Side-chain changes in an antibody Fv directed at a loop surface of P04169

The target surface covered by the binder was made up of loops, in which aspartates and histidines lay among aromatic and other residues. The target was the protein with UniProt accession P04169, and the binder was an antibody Fv.

Target sequence: GLPDGVEDLPKAEDDHAHDYVNDAADTDHARFQEGQLCENCQFWVDYVNGWGYCQHPDFTDVLVRGEGWCSVYAPA

Starting design: VH: QVQLVQSGAEVKKPGASVKVSCKASGYTFTSYAMNWVRQAPGQGLEWIGWINPNSGRTKLDQKFKDRVTITVDKSTSTAYMELSSLRSEDTAVYYCARDSWDFWSGYDYFDYWGQGTLVTVSS VL: EIVLTQSPATLSLSPGERATLSCRASQSVSRSGYSYMNWFQQKPGQPPKLLIHGASNKATGVPSRFSGSGSGTDFTLTISSLEPEDFAVYFCQQYYKYPYTFGGGTKVEIK

The predicted pose of the binder on its target:
Amino acid sequence: GLPDGVEDLPKAEDDHAHDYVNDAADTDHARFQEGQLCENCQFWVDYVNGWGYCQHPDFTDVLVRGEGWCSVYAPA
Amino acid sequence: QVQLVQSGAEVKKPGASVKVSCKASGYTFTSYAMNWVRQAPGQGLEWIGWINPNSGRTKLDQKFKDRVTITVDKSTSTAYMELSSLRSEDTAVYYCARDSWDFWSGYDYFDYWGQGTLVTVSS
Amino acid sequence: EIVLTQSPATLSLSPGERATLSCRASQSVSRSGYSYMNWFQQKPGQPPKLLIHGASNKATGVPSRFSGSGSGTDFTLTISSLEPEDFAVYFCQQYYKYPYTFGGGTKVEIK
């Protein structure tokens, strides 16, 4: 679920960690496969307005974009 | 167990083409990118490029972009690298290498390699 | 492209000695606390074998005597006590930016 203080988390910038991009269409990473998005990743917790919380340990300090992607993607 | 088995050695003339195959087994072929790397005799390693077997997307070192084609056949779990307009300096052992990842750290690495295919280009 | 310079070119050491291999990148290969540097061992007639990924993480089955360290532009592979089977060439490799590049190698010779 969402952590306490989620409303205070900054929005991730591209390259935050693990080759993260706010728009999956922008990645050139070898592991990317069509249809993978943060919002369908097993770590995704929906928050508001297309931003969510990623439960992966390296993303606990930011909000991520639902249409984003990173190299540690795992399907739900 | 993961295994990458490459086609046999090739002897070519300058100007010819060579197509090296890399048959994968022991894992879900489409889940991991496949890299191609070469090594000239007595020299270091040189990355050529990768292919995402699921999508067919590729990334190539620019110095090879006009001469290299990397493809896959999903039905046989086989990757191919074709190098055209061969020159004597293309003489090398050509390797395929699987691009694996550590789920929690997010690091990518070449954990499994084919046995290598010697391509000799001589006039 | 990012040039990786390995030093020394050759280490001649006795079994039991400590080997320290250096890899210097022409620009940083680290971002957000992550280092995109791997180390490989290659014996004659064999493909490279992964030893270290992410600068410091040992690959499965790699003996404890191997360790990696460093960040930014300066990376080190250490073999704490050389065994006869450690005779090989060692390569560093970056995957921070395309094209991926390898260092020129350090040959470790056992006296």
């Amino acid at each position: 679920g969402l952590p306490d203080g989620v409303e205070d988390l900054p929005k991730a910038e591209d390259d935050h960690a693990h080759d993260y991009v706010n728009d999956a269409a922008d990645t050139d990473h070898a592991r990317f496969q069509e249809g993978q998005l943060c919002e369908n990743c097993q770590f995704w917790v929906d928050y508001v307005n297309g931003w969510g919380y990623c439960q992966h340990p390296d993303f606990t300090d930011v909000l991520v974009r639902g249409e984003g992607w990173c190299s540690v993607y795992a399907p739900a | 167990q993961v295994q990458l088995v490459q086609s046999g050695a090739e002897v070519k003339k300058p100007g010819a083409s060579v197509k090296v195959s890399c048959k994968a087994s022991g894992y879900t072929f489409t889940s991991y990118a496949m890299n191609w790397v070469r090594q000239a005799p007595g020299q270091g390693l040189e990355w050529i490029g990768w292919i995402n077997p699921n999508s067919g997307r590729t990334k190539l070192d620019q110095k090879f972009k006009d001469r290299v084609t990397i493809t896959v056949d999903k039905s046989t779990s086989t990757a191919y690298m074709e190098l055209s307009s061969l020159r004597s300096e293309d003489t090398a052992v050509y390797y395929c290498a699987r691009d694996s990842w550590d789920f929690w750290s997010g690091y990518d690495y070449f954990d499994y390699w084919g046995q290598g295919t010697l391509v000799t280009v001589s006039s | 492209e990012i040039v990786l310079t390995q030093s020394p070119a050759t280490l001649s050491l006795s079994p039991g000695e400590r080997a320290t291999l250096s890899c210097r990148a022409s620009q940083s290969v680290s971002r957000s606390g992550y280092s995109y540097m791997n180390w490989f061992q290659q014996k004659p007639g064999q493909p490279p074998k992964l030893l270290i990924h992410g600068a410091s993480n040992k690959a499965t089955g790699v003996p404890s005597r191997f360790s990696g360290s460093g960040s930014g532009t300066d990376f080190t592979l250490t073999i704490s006590s050389l065994e006869p089977e450690d005779f090989a060439v060692y390569f560093c490799q970056q995957y921070y930016k395309y094209p991926y590049t390898f260092g020129g190698g350090t040959k470790v010779e056992i006296k």

Residues were numbered sequentially along each chain, not by an antibody scheme. All structures and shifts in binding were computed, and none was checked by measurement. Each mutant was built on and compared with the working design, the best obtained up to that point. Initially this was the starting design, which could not be placed reliably on the target.

The first mutant, heavy-chain N54→Y/G106→N with light-chain Y34→K, was classed as neutral for predicted affinity, faring as poorly as its parent. These changes in CDR-H2, CDR-H3 and CDR-L1 left the binding mode undefined, with no contacts to interpret, and were dropped.

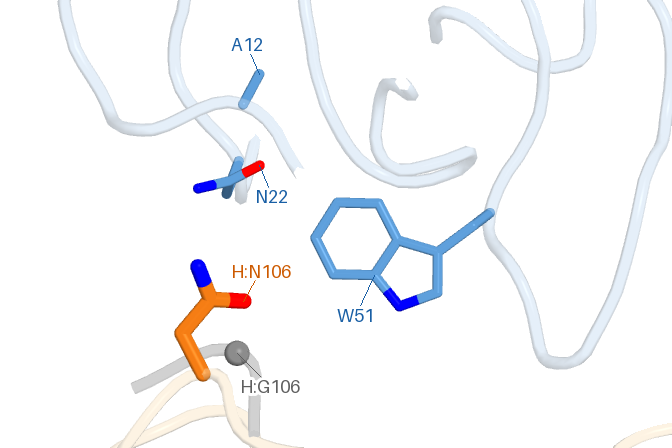
Heavy-chain G106→N, with the old binder laid onto the new pose, showing the old side chain in gray, the new in orange and target A12, N22 and W51 in blue. The close-ups each come from a single predicted structure, whose polar contacts are dashed; a bond that most other predictions lack is treated as absent in the text.

The predicted effect of heavy-chain D99→E with light-chain S30→D/S32→T on target engagement was a large improvement. A defined complex emerged, in which heavy-chain E99 grazed target A30, light-chain T32 rested against target A17, and light-chain D30 had no lasting partner. The longer acid or the added threonine methyl may have helped settle the loops, but their contributions could not be separated. This mutant became the working design.

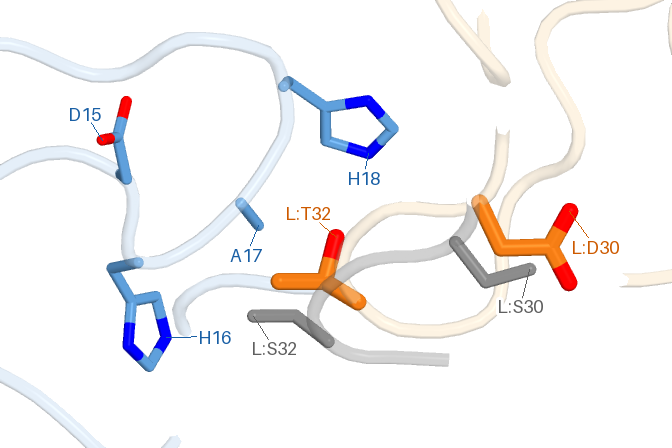
Light-chain S30→D/S32→T with target D15, H16, A17 and H18.

As for heavy-chain N54→S/S55→N/G56→D, the Fv was predicted to bind far worse. In CDR-H2, N54 had lain against target Q33 and hydrogen-bonded to it, S55 had brushed the same residue, and G56 had made no persistent contact. The mutant no longer adopted a reliable pose and was discarded. Losing the amide at position 54 or the flexible glycine at 56 could each have contributed.

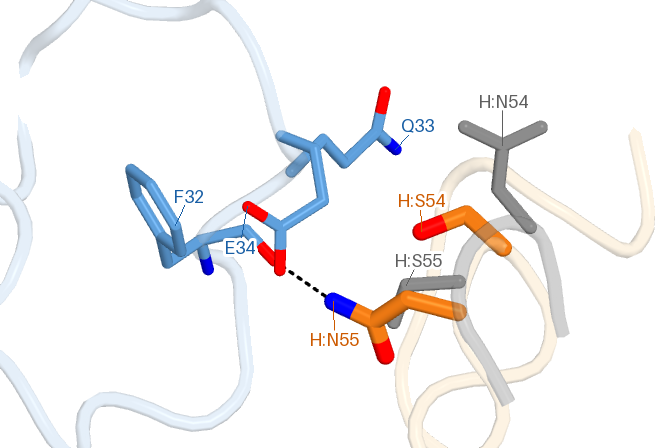
Heavy-chain N54→S/S55→N with target F32, Q33 and E34.

After light-chain R31→K/A59→E, the Fv was expected to bind much as before. The CDR-L1 arginine had formed a salt bridge with target D19, whereas the lysine paired with both D15 and D19 and lay against D15. Light-chain T32 gained contact with target H16, while E59 in CDR-L2, like the alanine before it, did not engage the target. The added contacts brought no evident benefit, and neither change was kept.

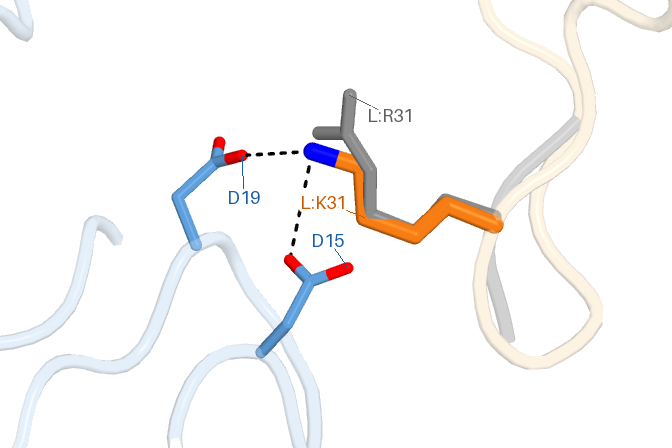
Light-chain R31→K with target D15 and D19.

Against the target, the light-chain T32→S mutant was predicted to perform on par with the working design. Serine preserved the packing against target A17 and hydrogen-bonded to the backbone of target H16, while light-chain Y34 gained a hydrogen bond to target H18. The methyl group thus seemed dispensable, but removing it offered no advantage, and threonine stayed.

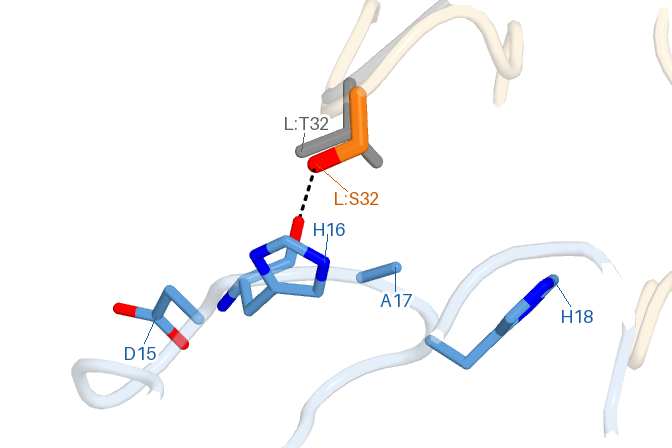
Light-chain T32→S with target D15, H16, A17 and H18.

The complex formed by heavy-chain G106→N with light-chain D30→S/T32→S was modelled as far weaker than that of the working design. Previously, the backbone of heavy-chain G106 had hydrogen-bonded to target R31, light-chain T32 had touched target A17, and light-chain D30 had lacked a partner. The mutant could not be positioned with confidence and was rejected. Since T32→S alone had been tolerated, suspicion fell on the glycine, whose replacement may have distorted CDR-H3.

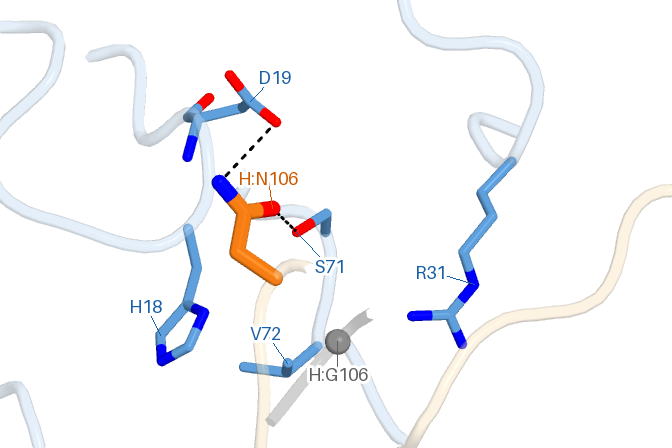
Heavy-chain G106→N with target H18, D19, R31, S71 and V72.

Heavy-chain F103→Y was classed as reducing predicted affinity and was not retained. Either ring at this CDR-H3 position sat against target F43 and A74, but in the mutant heavy-chain R57 lost its hydrogen bond to the backbone of target A30. A hydroxyl is costly to bury against nonpolar groups, and accommodating it may have shifted the Fv enough to disturb CDR-H2.

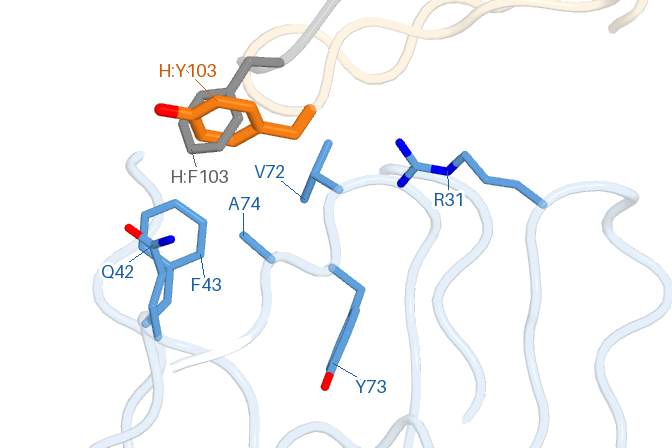
Heavy-chain F103→Y with target R31, Q42, F43, V72, Y73 and A74.

With light-chain R31→K/Y95→R, computed target engagement improved, and both changes entered the working design. Lysine again formed salt bridges with target D15 and D19, where arginine had reached only D19. Position 95 in CDR-L3 made no sustained target contact before or after. Because the lysine had been neutral alongside A59→E, it could not take sole credit. The added positive charge of R95 may have suited this acidic target, or the earlier glutamate may have masked a benefit.

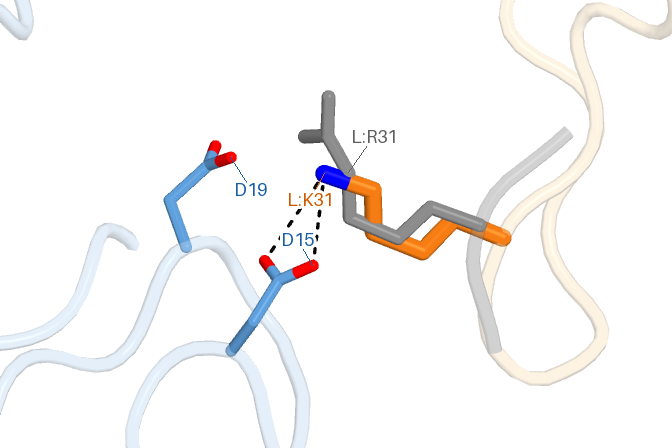
Light-chain R31→K beside target D15 and D19.

As for heavy-chain S31→N with light-chain T32→S, predicted binding ended up about where it had been. Neither serine nor asparagine at the CDR-H1 position engaged the target. Light-chain S32 kept the contact with target A17 and again bonded to the H16 backbone, apparently to little effect. The working design was unchanged.

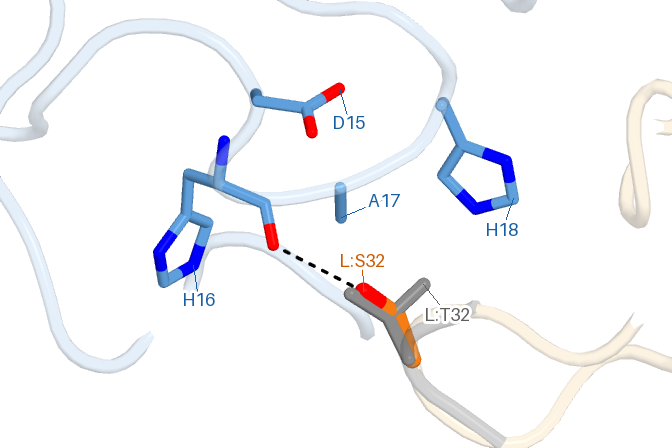
Light-chain T32→S beside target D15, H16, A17 and H18.

After light-chain D30→S/K97→S, the Fv was expected to bind about as tightly as before. Neither position held the target in either form, yet CDR-L1 contacts rearranged. Light-chain T32 left target A17, and light-chain Y34 gave up target D58 to lie against A17 and hydrogen-bond to the backbones of H18 and D19. These gains and losses may have balanced, and the changes were set aside.

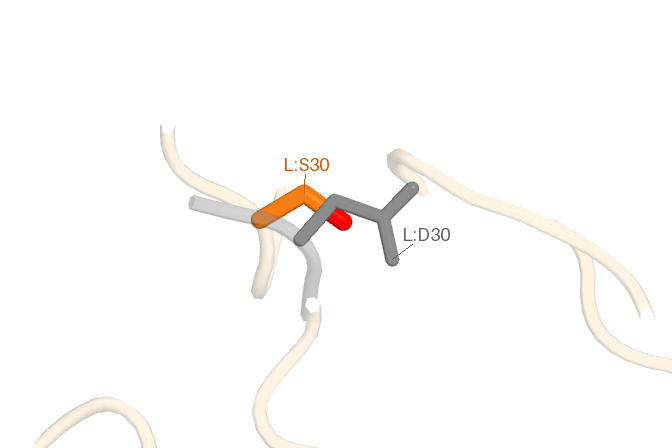
Light-chain D30→S, with no target residue near enough to be drawn.

Against the target, the light-chain K31→R/N38→H/R95→Y mutant was predicted to perform worse and was not adopted. Arginine retained the salt bridge with target D19 but lost that with D15, while positions 38 and 95 remained without stable target contacts. The result supported the value of light-chain K31 and R95 as a pair, although H38 might have carried its own penalty.

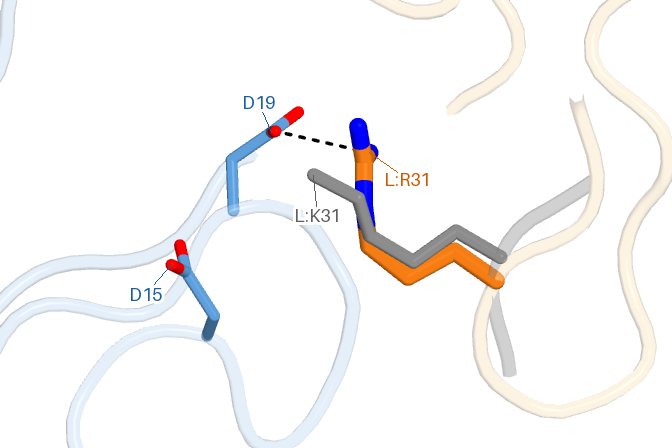
Light-chain K31→R with target D15 and D19.

The complex with the light-chain D30→S/T32→S mutant was computed to be about as tight as that of the working design, which was retained. Position 30 still had no partner. S32 exchanged packing against target A17 for a hydrogen bond to the H16 backbone, and light-chain K31 lost its salt bridge with target D19, suggesting that this bridge was not essential.

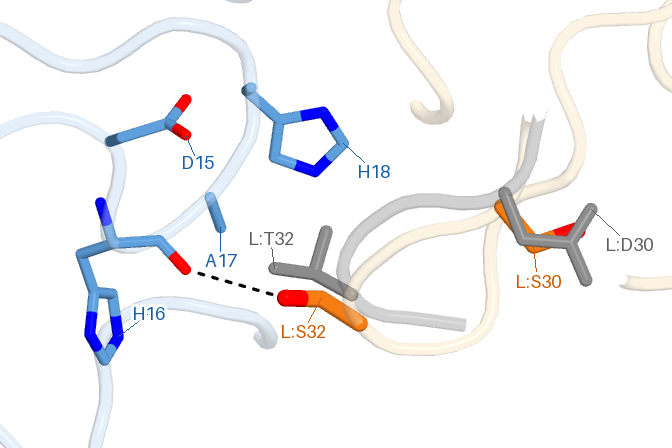
Light-chain D30→S/T32→S with target D15, H16, A17 and H18.

Heavy-chain G106→L was classed as sharply reducing predicted affinity and was discarded. Glycine had bonded through its backbone to target R31, whereas leucine left the Fv without a dependable pose. This single change isolated the position's importance. As both mutants carrying asparagine there had also lacked a defined pose, the loop probably needed the small size or backbone freedom of glycine.

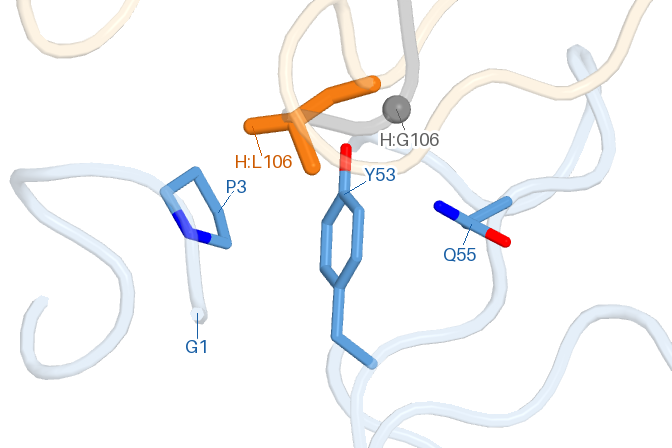
Heavy-chain G106→L, with the old binder laid onto the new pose and target G1, P3, Y53 and Q55 drawn.

The effect of light-chain D30→S alone was a slight improvement in predicted engagement, and it was carried forward. Neither residue made a lasting target contact. Neighbouring K31 gained a hydrogen bond to the backbone of target D15 but lost its bridge with D19, and light-chain T32 lost contact with target A17. Removing a negative charge near an acidic loop may have helped, though too little to show when combined earlier with K97→S or T32→S.

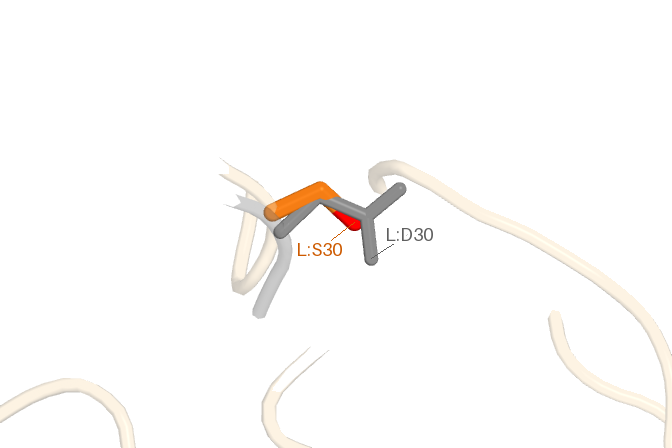
Light-chain D30→S, with no target residue within drawing distance.

As for light-chain Y34→V, the prediction was that the Fv probably bound worse, so tyrosine stayed. It had lain against target H18 and D58 and hydrogen-bonded to D58, whereas valine, shorter and without a hydroxyl, reached only H18. Heavy-chain W104 also lost its packing against target H56, and heavy-chain D108 its hydrogen bond to target H29. New contacts from light-chain T32 to target H16, and from light-chain Y36 to the target H18 backbone, seemed not to compensate.

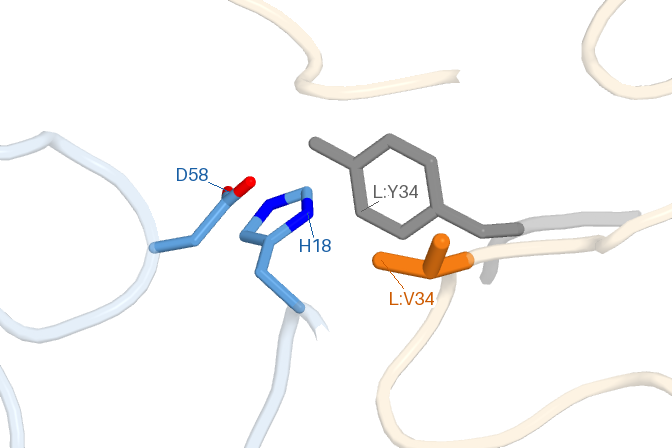
Light-chain Y34→V with target H18 and D58.

The best design overall carried heavy-chain D99→E and light-chain R31→K/S32→T/Y95→R, with light-chain position 30 restored to serine. It was predicted to bind far better than the starting design, although confidence in its interface was only moderate.

Final design: VH: QVQLVQSGAEVKKPGASVKVSCKASGYTFTSYAMNWVRQAPGQGLEWIGWINPNSGRTKLDQKFKDRVTITVDKSTSTAYMELSSLRSEDTAVYYCARESWDFWSGYDYFDYWGQGTLVTVSS VL: EIVLTQSPATLSLSPGERATLSCRASQSVSKTGYSYMNWFQQKPGQPPKLLIHGASNKATGVPSRFSGSGSGTDFTLTISSLEPEDFAVYFCQQRYKYPYTFGGGTKVEIK

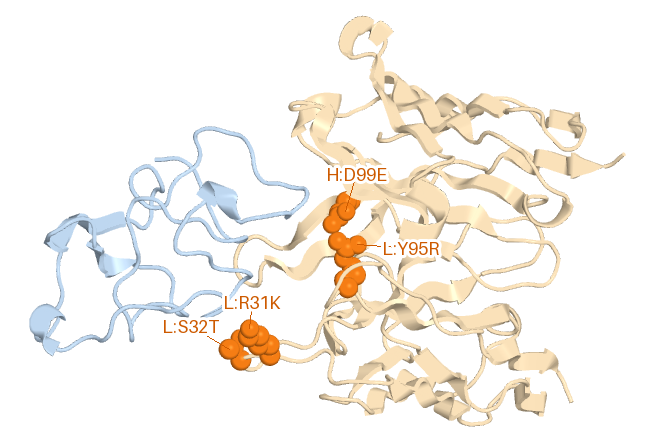
The final complex, with the target in pale blue, the binder in pale orange and side chains differing from the start as orange spheres.

Taken together, the predictions favored an aromatic CDR-H3, with heavy-chain F103 against target F43 and A74, W104 against target F43, H56 and P57, and W101 against target R31, which also paired with heavy-chain D108. In CDR-H2, the amides of N52 and N54 bonded to target Q33, R57 to the target backbone, and K59 paired with target D28, while W50 covered target H29 and A30. Most of these roles rested on modelled contacts alone. In the light chain, the favored residues were lysine at 31 facing target D15, accompanied by arginine at 95, threonine or serine at 32, probably tyrosine at 34 to reach target D58, and marginally serine over aspartate at 30. The predictions argued against a hydroxyl on heavy-chain F103 and, most strongly, against replacing heavy-chain G106 or altering heavy-chain N54, S55 and G56 together.